The target is the chromosome partition protein Smc from Candidatus Dojkabacteria, possibly just one domain of it: MAGAPQIGQLKSEISSAEKQKGAVSNQRSELQKGISQMQDAISSIGSNITRLRSQLSGQIPPEARKQITDQLSKLNNQRKTLQLRLAKAREQLGQTSEAIKGISAGIAARKSALTRLTGQLTRMPMYNREMGTKKG

The starting design is a 79-residue minibinder: MRWSWRSSKLQQLQQLLLLSLQIMEFLFDGLDDFDDNGAFADGDPEAAERRRRRLQDFRARTMRKFAKEASEMQKEFAS

Backbone model:
Amino acid sequence: MAGAPQIGQLKSEISSAEKQKGAVSNQRSELQKGISQMQDAISSIGSNITRLRSQLSGQIPPEARKQITDQLSKLNNQRKTLQLRLAKAREQLGQTSEAIKGISAGIAARKSALTRLTGQLTRMPMYNREMGTKKG
Amino acid sequence: MRWSWRSSKLQQLQQLLLLSLQIMEFLFDGLDDFDDNGAFADGDPEAAERRRRRLQDFRARTMRKFAKEASEMQKEFAS
């Protein structure tokens, strides 16, 4: 029965790791959704910049020209900010992916050990029942 | 005796989850600045308001999910 406490410990560690993997996976999914929202916002800003630049190509009053150029400056700054935040979010997405890979590898290793130990325990009752006769 | 796999991993996961939360708030702050841009009144103000509400709903749902997961992880760390 030398392996029975190790089997319980392995099962507990696998169960805990599966919960941890689920939590990281949920956050990765939400982060991906946030990244998609940011990408859509950046695309929308680009479209609006194009529209406003087109209005500057026409003849417009000086006051309207200033309002448009001020808005273009604001939109360019917003786009730069969102692009920086998008880069940080993509970096974090990669870290969640690496954590999932590490947790998955730990689960796989522990499942393999569990299979090995379970096979050893299946044979132990035969040794106890046949005390004094050892084969091998 | 080496570090228990459970103890060290839980602390690393808590740091990861907290940083992910900070990054999500960082994204939402940027998106809030974008959605309040009145310069798009020429476009579709109702569409802009719908997008703002969807982002607020998404933010609220995401923050609830992170809070729930942090609470569950805190319980496991304390045990």

The site is helical, and the binder meets it with two helices and the loop between them. Helix 1 lies along target residues including Gln27, Met38, Ala89 and Gln92, while helix 2 faces a more polar strip around the target's Asn26, Glu30 and Lys33. All structures and binding effects here come from computer modelling, with nothing measured.

## Candidate 1: L27Y

What does L27Y do in helix 1?

Result: The predicted effect is strongly negative, and no reliable pose emerges. The binder's Leu27 packs against target Gly34, Met38, Arg85 and Ala89, a space probably too tight for a tyrosine ring.

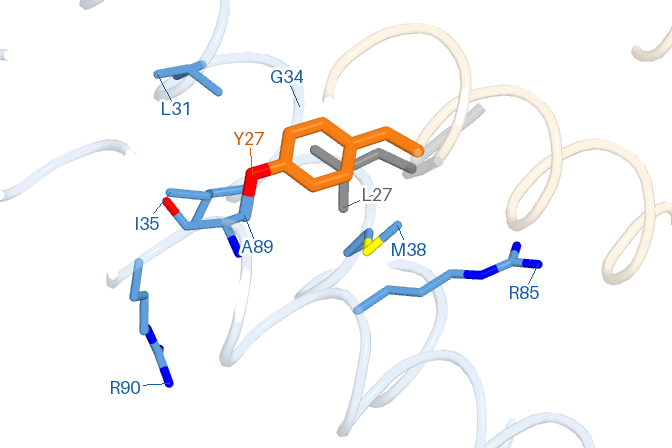
L27Y near target Gly34, Met38 and Ala89, with the old side chain gray, the new one orange and target residues blue. In every panel, a dashed line is a polar contact in that particular model; the text follows the consensus of the predictions, so the two can differ.

## Candidate 2: S20N

How does S20N, also in helix 1, fare?

Result: Predicted affinity is higher, making this the running best. Asparagine keeps serine's hydrogen bonds to target Gln27 and Gln92 and adds Thr96. Its longer reach and its amide, both donor and acceptor, seem to suit this polar cluster.

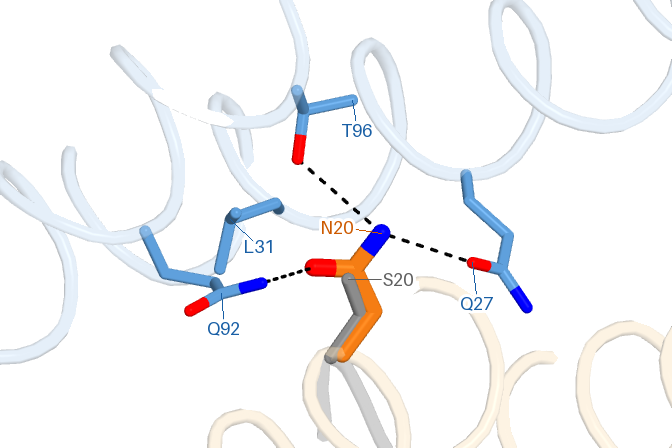
S20N with target Gln27, Gln92 and Thr96.

## Candidate 3: T62K

What happens with T62K in helix 2?

Result: Predicted affinity is far lower, and the model cannot place the binder with confidence. The binder's Thr62 packs and hydrogen-bonds with target Glu30. Lysine could pair with that acid, but may be too long or too close to target Lys33.

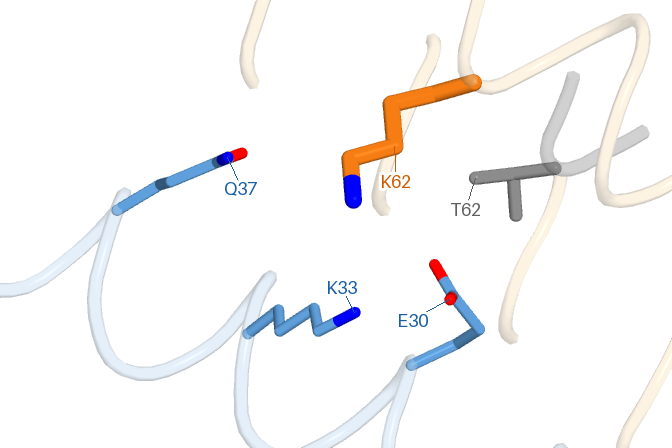
T62K beside target Glu30 and Lys33.

## Candidate 4: L31E and L55R

What if L31E and L55R put a charge on each helix?

Result: The predicted effect is strongly negative, with no dependable pose. Both binder leucines pack on target Gln37, and Leu31 also meets the target's Met38. Charging these hydrophobic positions probably disrupts packing, though either change could be responsible.

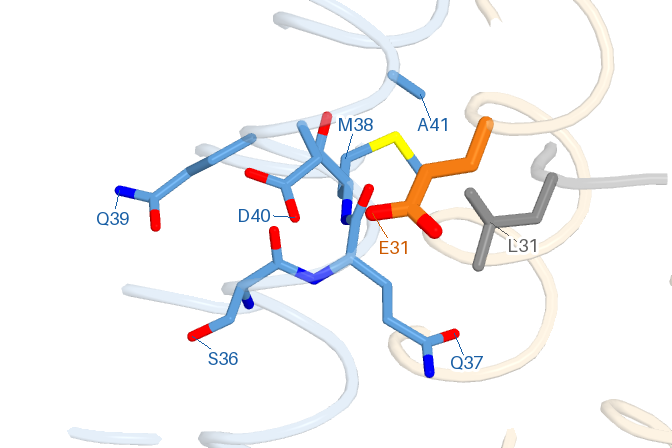
L31E near target Gln37 and Met38, with the variant laid onto the earlier pose.

## Candidate 5: N20K

How does N20K compare in helix 1?

Result: Predicted affinity falls sharply, and the pose becomes uncertain. Lysine is long, charged and unable to accept hydrogen bonds, so it likely cannot replace asparagine among target Gln27, Gln92 and Thr96.

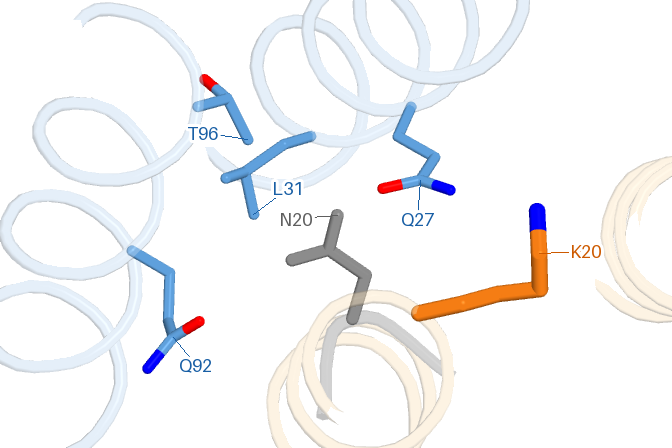
N20K among target Gln27, Gln92 and Thr96.

## Candidate 6: L27I and A39L

What comes of L27I in helix 1 with A39L in the loop?

Result: The predicted effect is positive, and both changes join the running best. The binder's Ile27 retains target Gly34, Met38 and Ala89 but loses Arg85. Its Leu39 packs on target Ile45 and Leu75, where alanine only grazed Asn48. That hydrophobic packing may explain the gain, but neither change is tested alone.

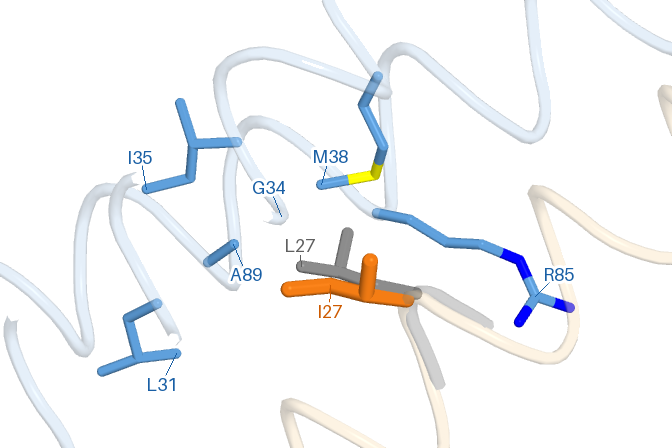
L27I with target Gly34, Met38, Arg85 and Ala89.

## Candidate 7: L16R

What does L16R do in helix 1?

Result: Predicted affinity is much lower, with no trustworthy pose. The binder's Leu16 rests against target Gln95 and Thr96. Although these are polar, their carbon atoms may be better served by a compact nonpolar group than by arginine.

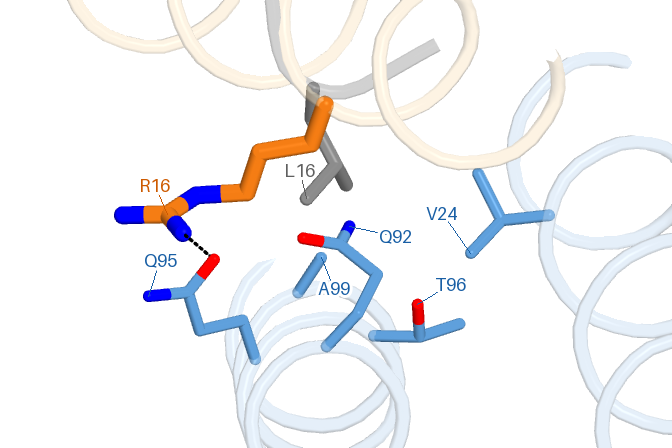
L16R near target Val24, Gln95 and Thr96.

## Candidate 8: F58W

How does F58W fare in helix 2?

Result: The predicted effect is strongly positive, giving a new running best. Tryptophan keeps phenylalanine's packing on target Lys33 and Gln37, adds Gly34 and hydrogen-bonds to Glu30. Its broader ring and NH donor apparently outweigh the loss of a salt bridge between binder Lys65 and target Glu30.

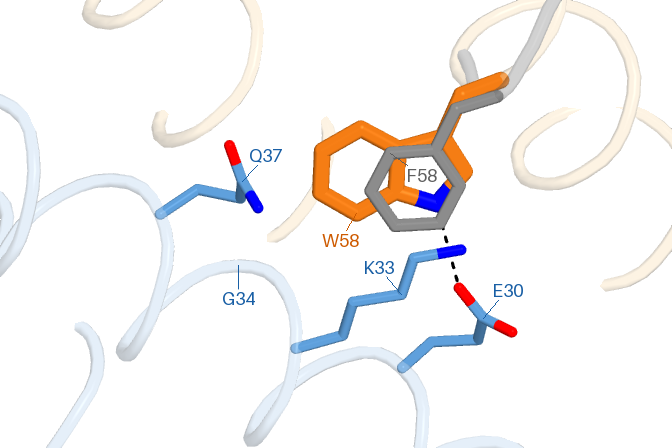
F58W with target Glu30, Lys33, Gly34 and Gln37.

## Candidate 9: N37L, G43P and E69Y

What happens with N37L in helix 1, G43P in the loop and E69Y in helix 2?

Result: Predicted affinity is higher, and all three carry into the running best. The binder's Leu37 extends asparagine's packing on target Gln78 to Ile45, Lys74 and Leu75. Its Tyr69 keeps the contact with target Ala23 and the hydrogen bond to Asn26, gives up one to Gln27, and now packs on both amide residues. Binder position 43 has no lasting target contact before or after. Broader packing is a plausible cause, but the credit cannot be divided.

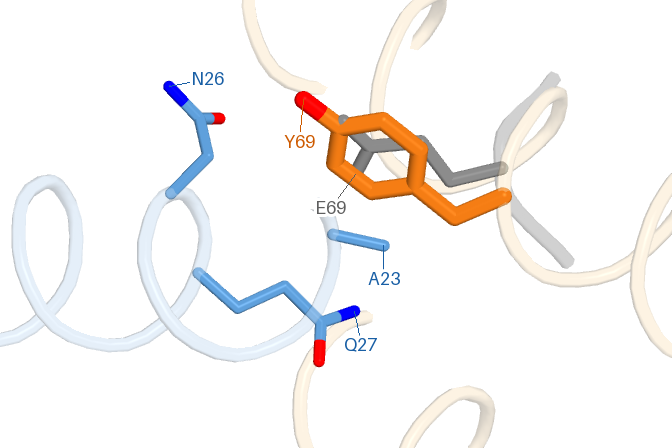
E69Y with target Ala23, Asn26 and Gln27.

## Candidate 10: L37H

What about L37H in helix 1?

Result: The predicted effect is negative. Histidine gains a hydrogen bond to target Gln78 but loses leucine's packing on Ile45 and Leu75, suggesting that hydrophobic contact matters more here.

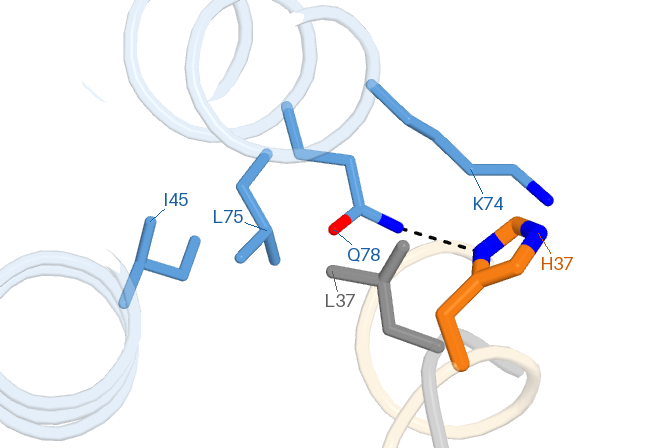
L37H near target Ile45, Lys74, Leu75 and Gln78.

## Candidate 11: K65R

Does K65R in helix 2 make a difference?

Result: Predicted affinity is about the same, so lysine stays. In the running best, binder Lys65 hydrogen-bonds to target Asn26 and again forms a salt bridge with Glu30. Arginine does both and adds packing on Asn26, to no evident benefit.

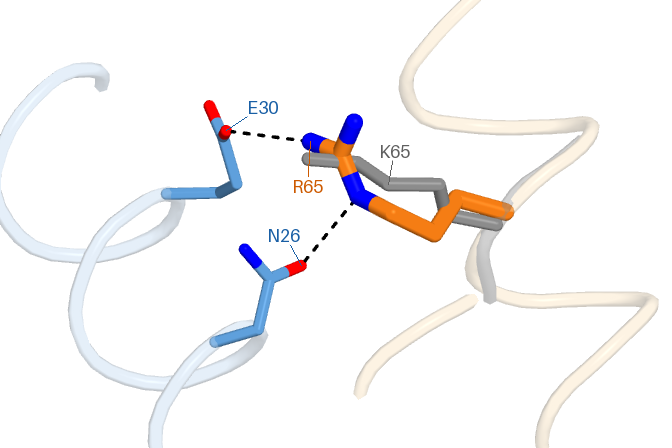
K65R with target Asn26 and Glu30.

## Candidate 12: T62H

How does T62H fare in helix 2?

Result: Predicted affinity is lower. Threonine now only packs on target Glu30, and histidine adds a hydrogen bond. However, binder Lys65 loses its salt bridge to that glutamate, and binder Arg61 comes close to the like-charged target Lys33. As with lysine, a larger residue may crowd this spot.

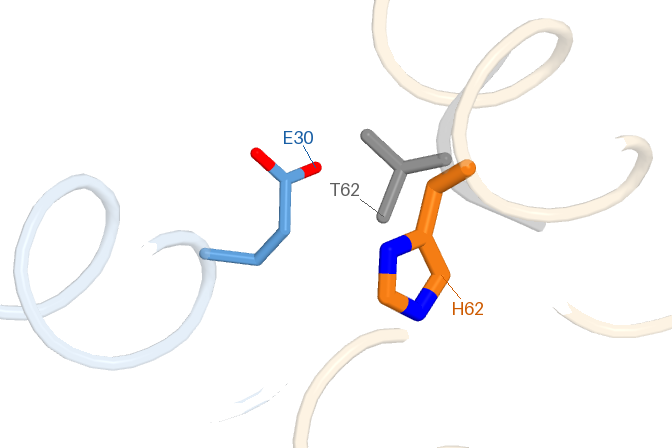
T62H beside target Glu30.

## Candidate 13: I23V, F26E and F34H

What do I23V, F26E and F34H do together in helix 1?

Result: The predicted effect is strongly negative. The binder's Val23 no longer reaches target Leu31, and its Glu26 trades ring packing on target Arg85 and Lys88 for a salt bridge to Lys88. Its His34 gives up phenylalanine's packing on target Ala41, Ser44, Ile45 and Leu82. Lost nonpolar contact is the likely cost, though no single change can be blamed.

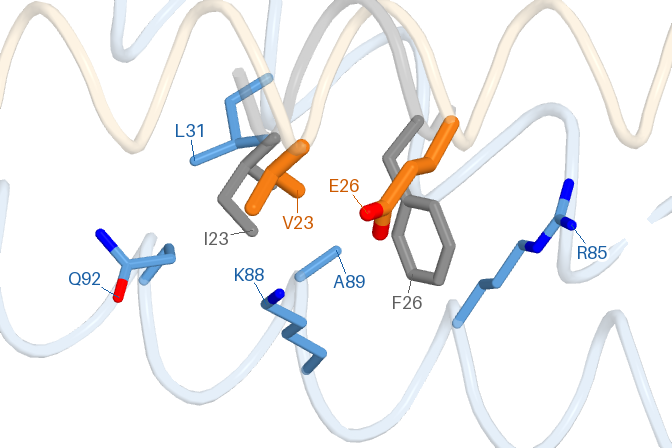
I23V and F26E near target Leu31, Arg85, Lys88 and Ala89.

## Candidate 14: S79E

What does S79E do at the binder's C-terminus?

Result: The predicted effect is neutral, and the change is dropped. Neither residue holds a contact with the target, and a new salt bridge between binder Glu72 and target Lys19 brings no clear gain.

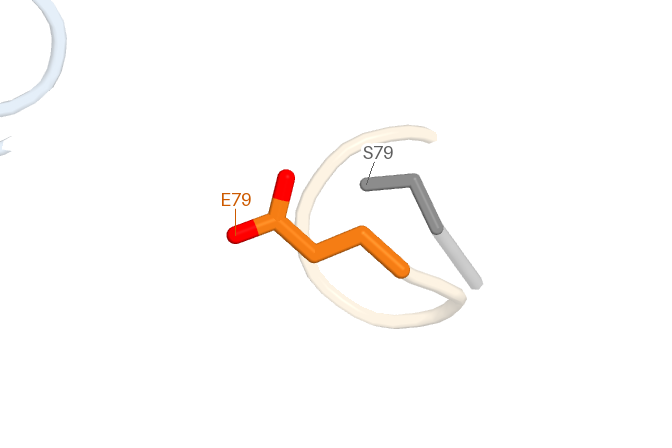
S79E, with no target residue near enough to draw.

## Candidate 15: Q12A, A41I and K65R

What if Q12A in helix 1 and A41I in the loop accompany K65R?

Result: Predicted affinity is essentially unchanged, and none is kept. Binder positions 12 and 41 make no stable target contact, while arginine again preserves lysine's links to target Asn26 and Glu30.

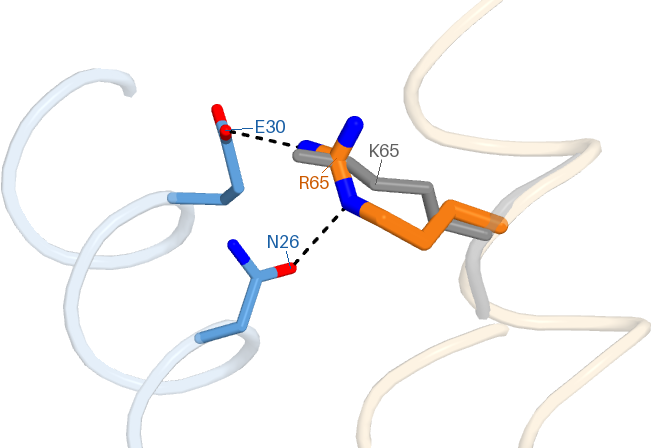
K65R beside target Asn26 and Glu30.

## Candidate 16: A41I

And A41I alone?

Result: The predicted effect is neutral, so alanine stays. The larger hydrophobic side chain finds no steady partner on the target.

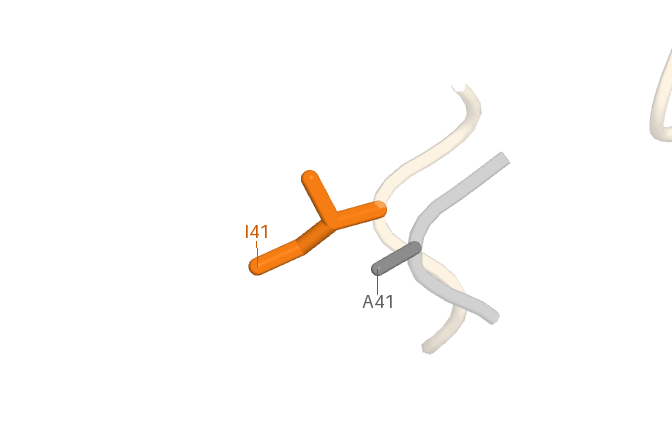
A41I, with no target residue in drawing range.

## Candidate 17: L16S, M24R and E76Q

How do L16S and M24R in helix 1 combine with E76Q in helix 2?

Result: Predicted affinity is far lower, and the pose shifts. The binder's Ser16 hydrogen-bonds to target Gln20 in place of leucine's packing on Val24. Its Arg24 loses methionine's contacts with target Glu30 and Leu31, while its Gln76 stays on target Ser16 and Gln20. Losing hydrophobic anchors may unseat helix 1, but the changes are not separated.

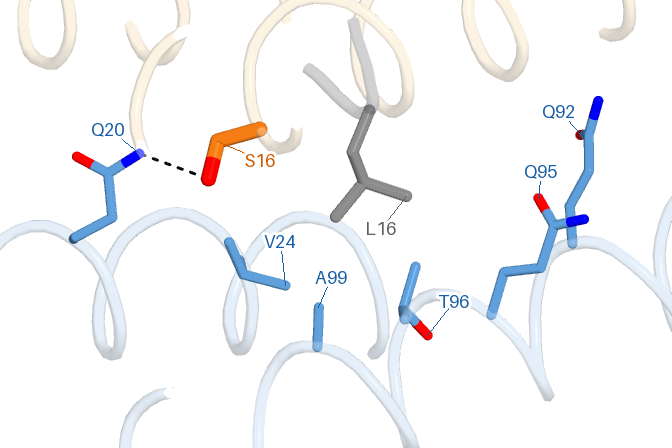
L16S near target Gln20 and Val24.

## Candidate 18: D42G

Does D42G in the loop matter?

Result: Predicted affinity holds level, and the running best stands. The binder's Asp42 initially paired with target Arg51, but by now neither it nor glycine keeps a target contact.

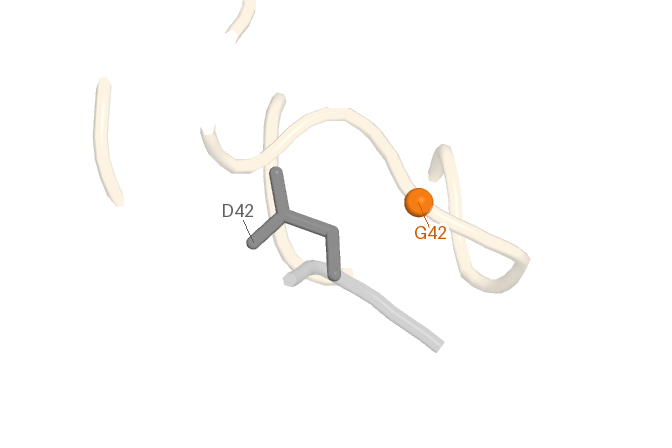
D42G, with the old binder laid onto the new pose and no target residue near enough to draw.

## Candidate 19: W58F

What does W58F do in helix 2?

Result: The predicted effect is strongly negative. Phenylalanine still packs on target Lys33, Gly34 and Gln37 but cannot hydrogen-bond to Glu30, and some binder contacts elsewhere are lost. Together with candidate 8, this suggests that tryptophan's NH matters, perhaps along with its size.

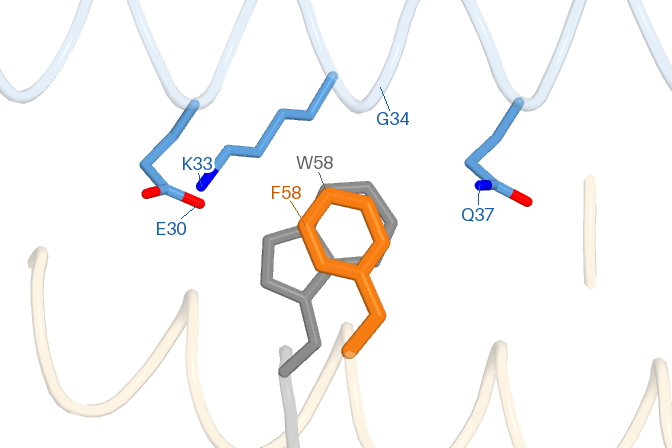
W58F with target Glu30, Lys33, Gly34 and Gln37.

## The overall best

Candidate 9 is the best design, with a confidently modelled interface and far higher predicted affinity than the start. It carries S20N, L27I, N37L, A39L, G43P, F58W and E69Y.

Its sequence is: MRWSWRSSKLQQLQQLLLLNLQIMEFIFDGLDDFDDLGLFADPDPEAAERRRRRLQDWRARTMRKFAKYASEMQKEFAS

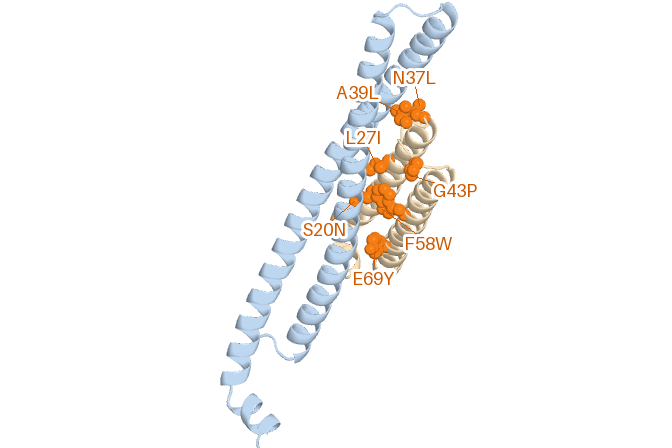
The final complex, with the target pale blue, the binder pale orange and side chains that differ from the start as orange spheres.

## What this target wants

The predictions favor a largely hydrophobic face along binder helix 1 and the loop. That means leucine or isoleucine at binder position 27 against target Met38 and Ala89, and leucines at 37 and 39 over target Ile45 and Leu75. The binder's Leu16 is worth keeping, as are Ile23, Met24, Phe26, Leu31 and Phe34, though these are only tested in groups. Within this face, position 20 does best with asparagine, bonding to target Gln27, Gln92 and Thr96.

On binder helix 2, the clearest predicted preference is tryptophan at 58, which combines packing with a hydrogen bond to target Glu30. Threonine suits position 62, either lysine or arginine serves at 65, and tyrosine at 69 belongs to a favorable combination. The changes tried at binder positions 12, 41, 42 and 79 make little predicted difference.

The predictions disfavor tyrosine at binder position 27, larger residues at 62, long positive side chains at 16 and 20, and trading hydrophobic packing for an isolated hydrogen bond or salt bridge.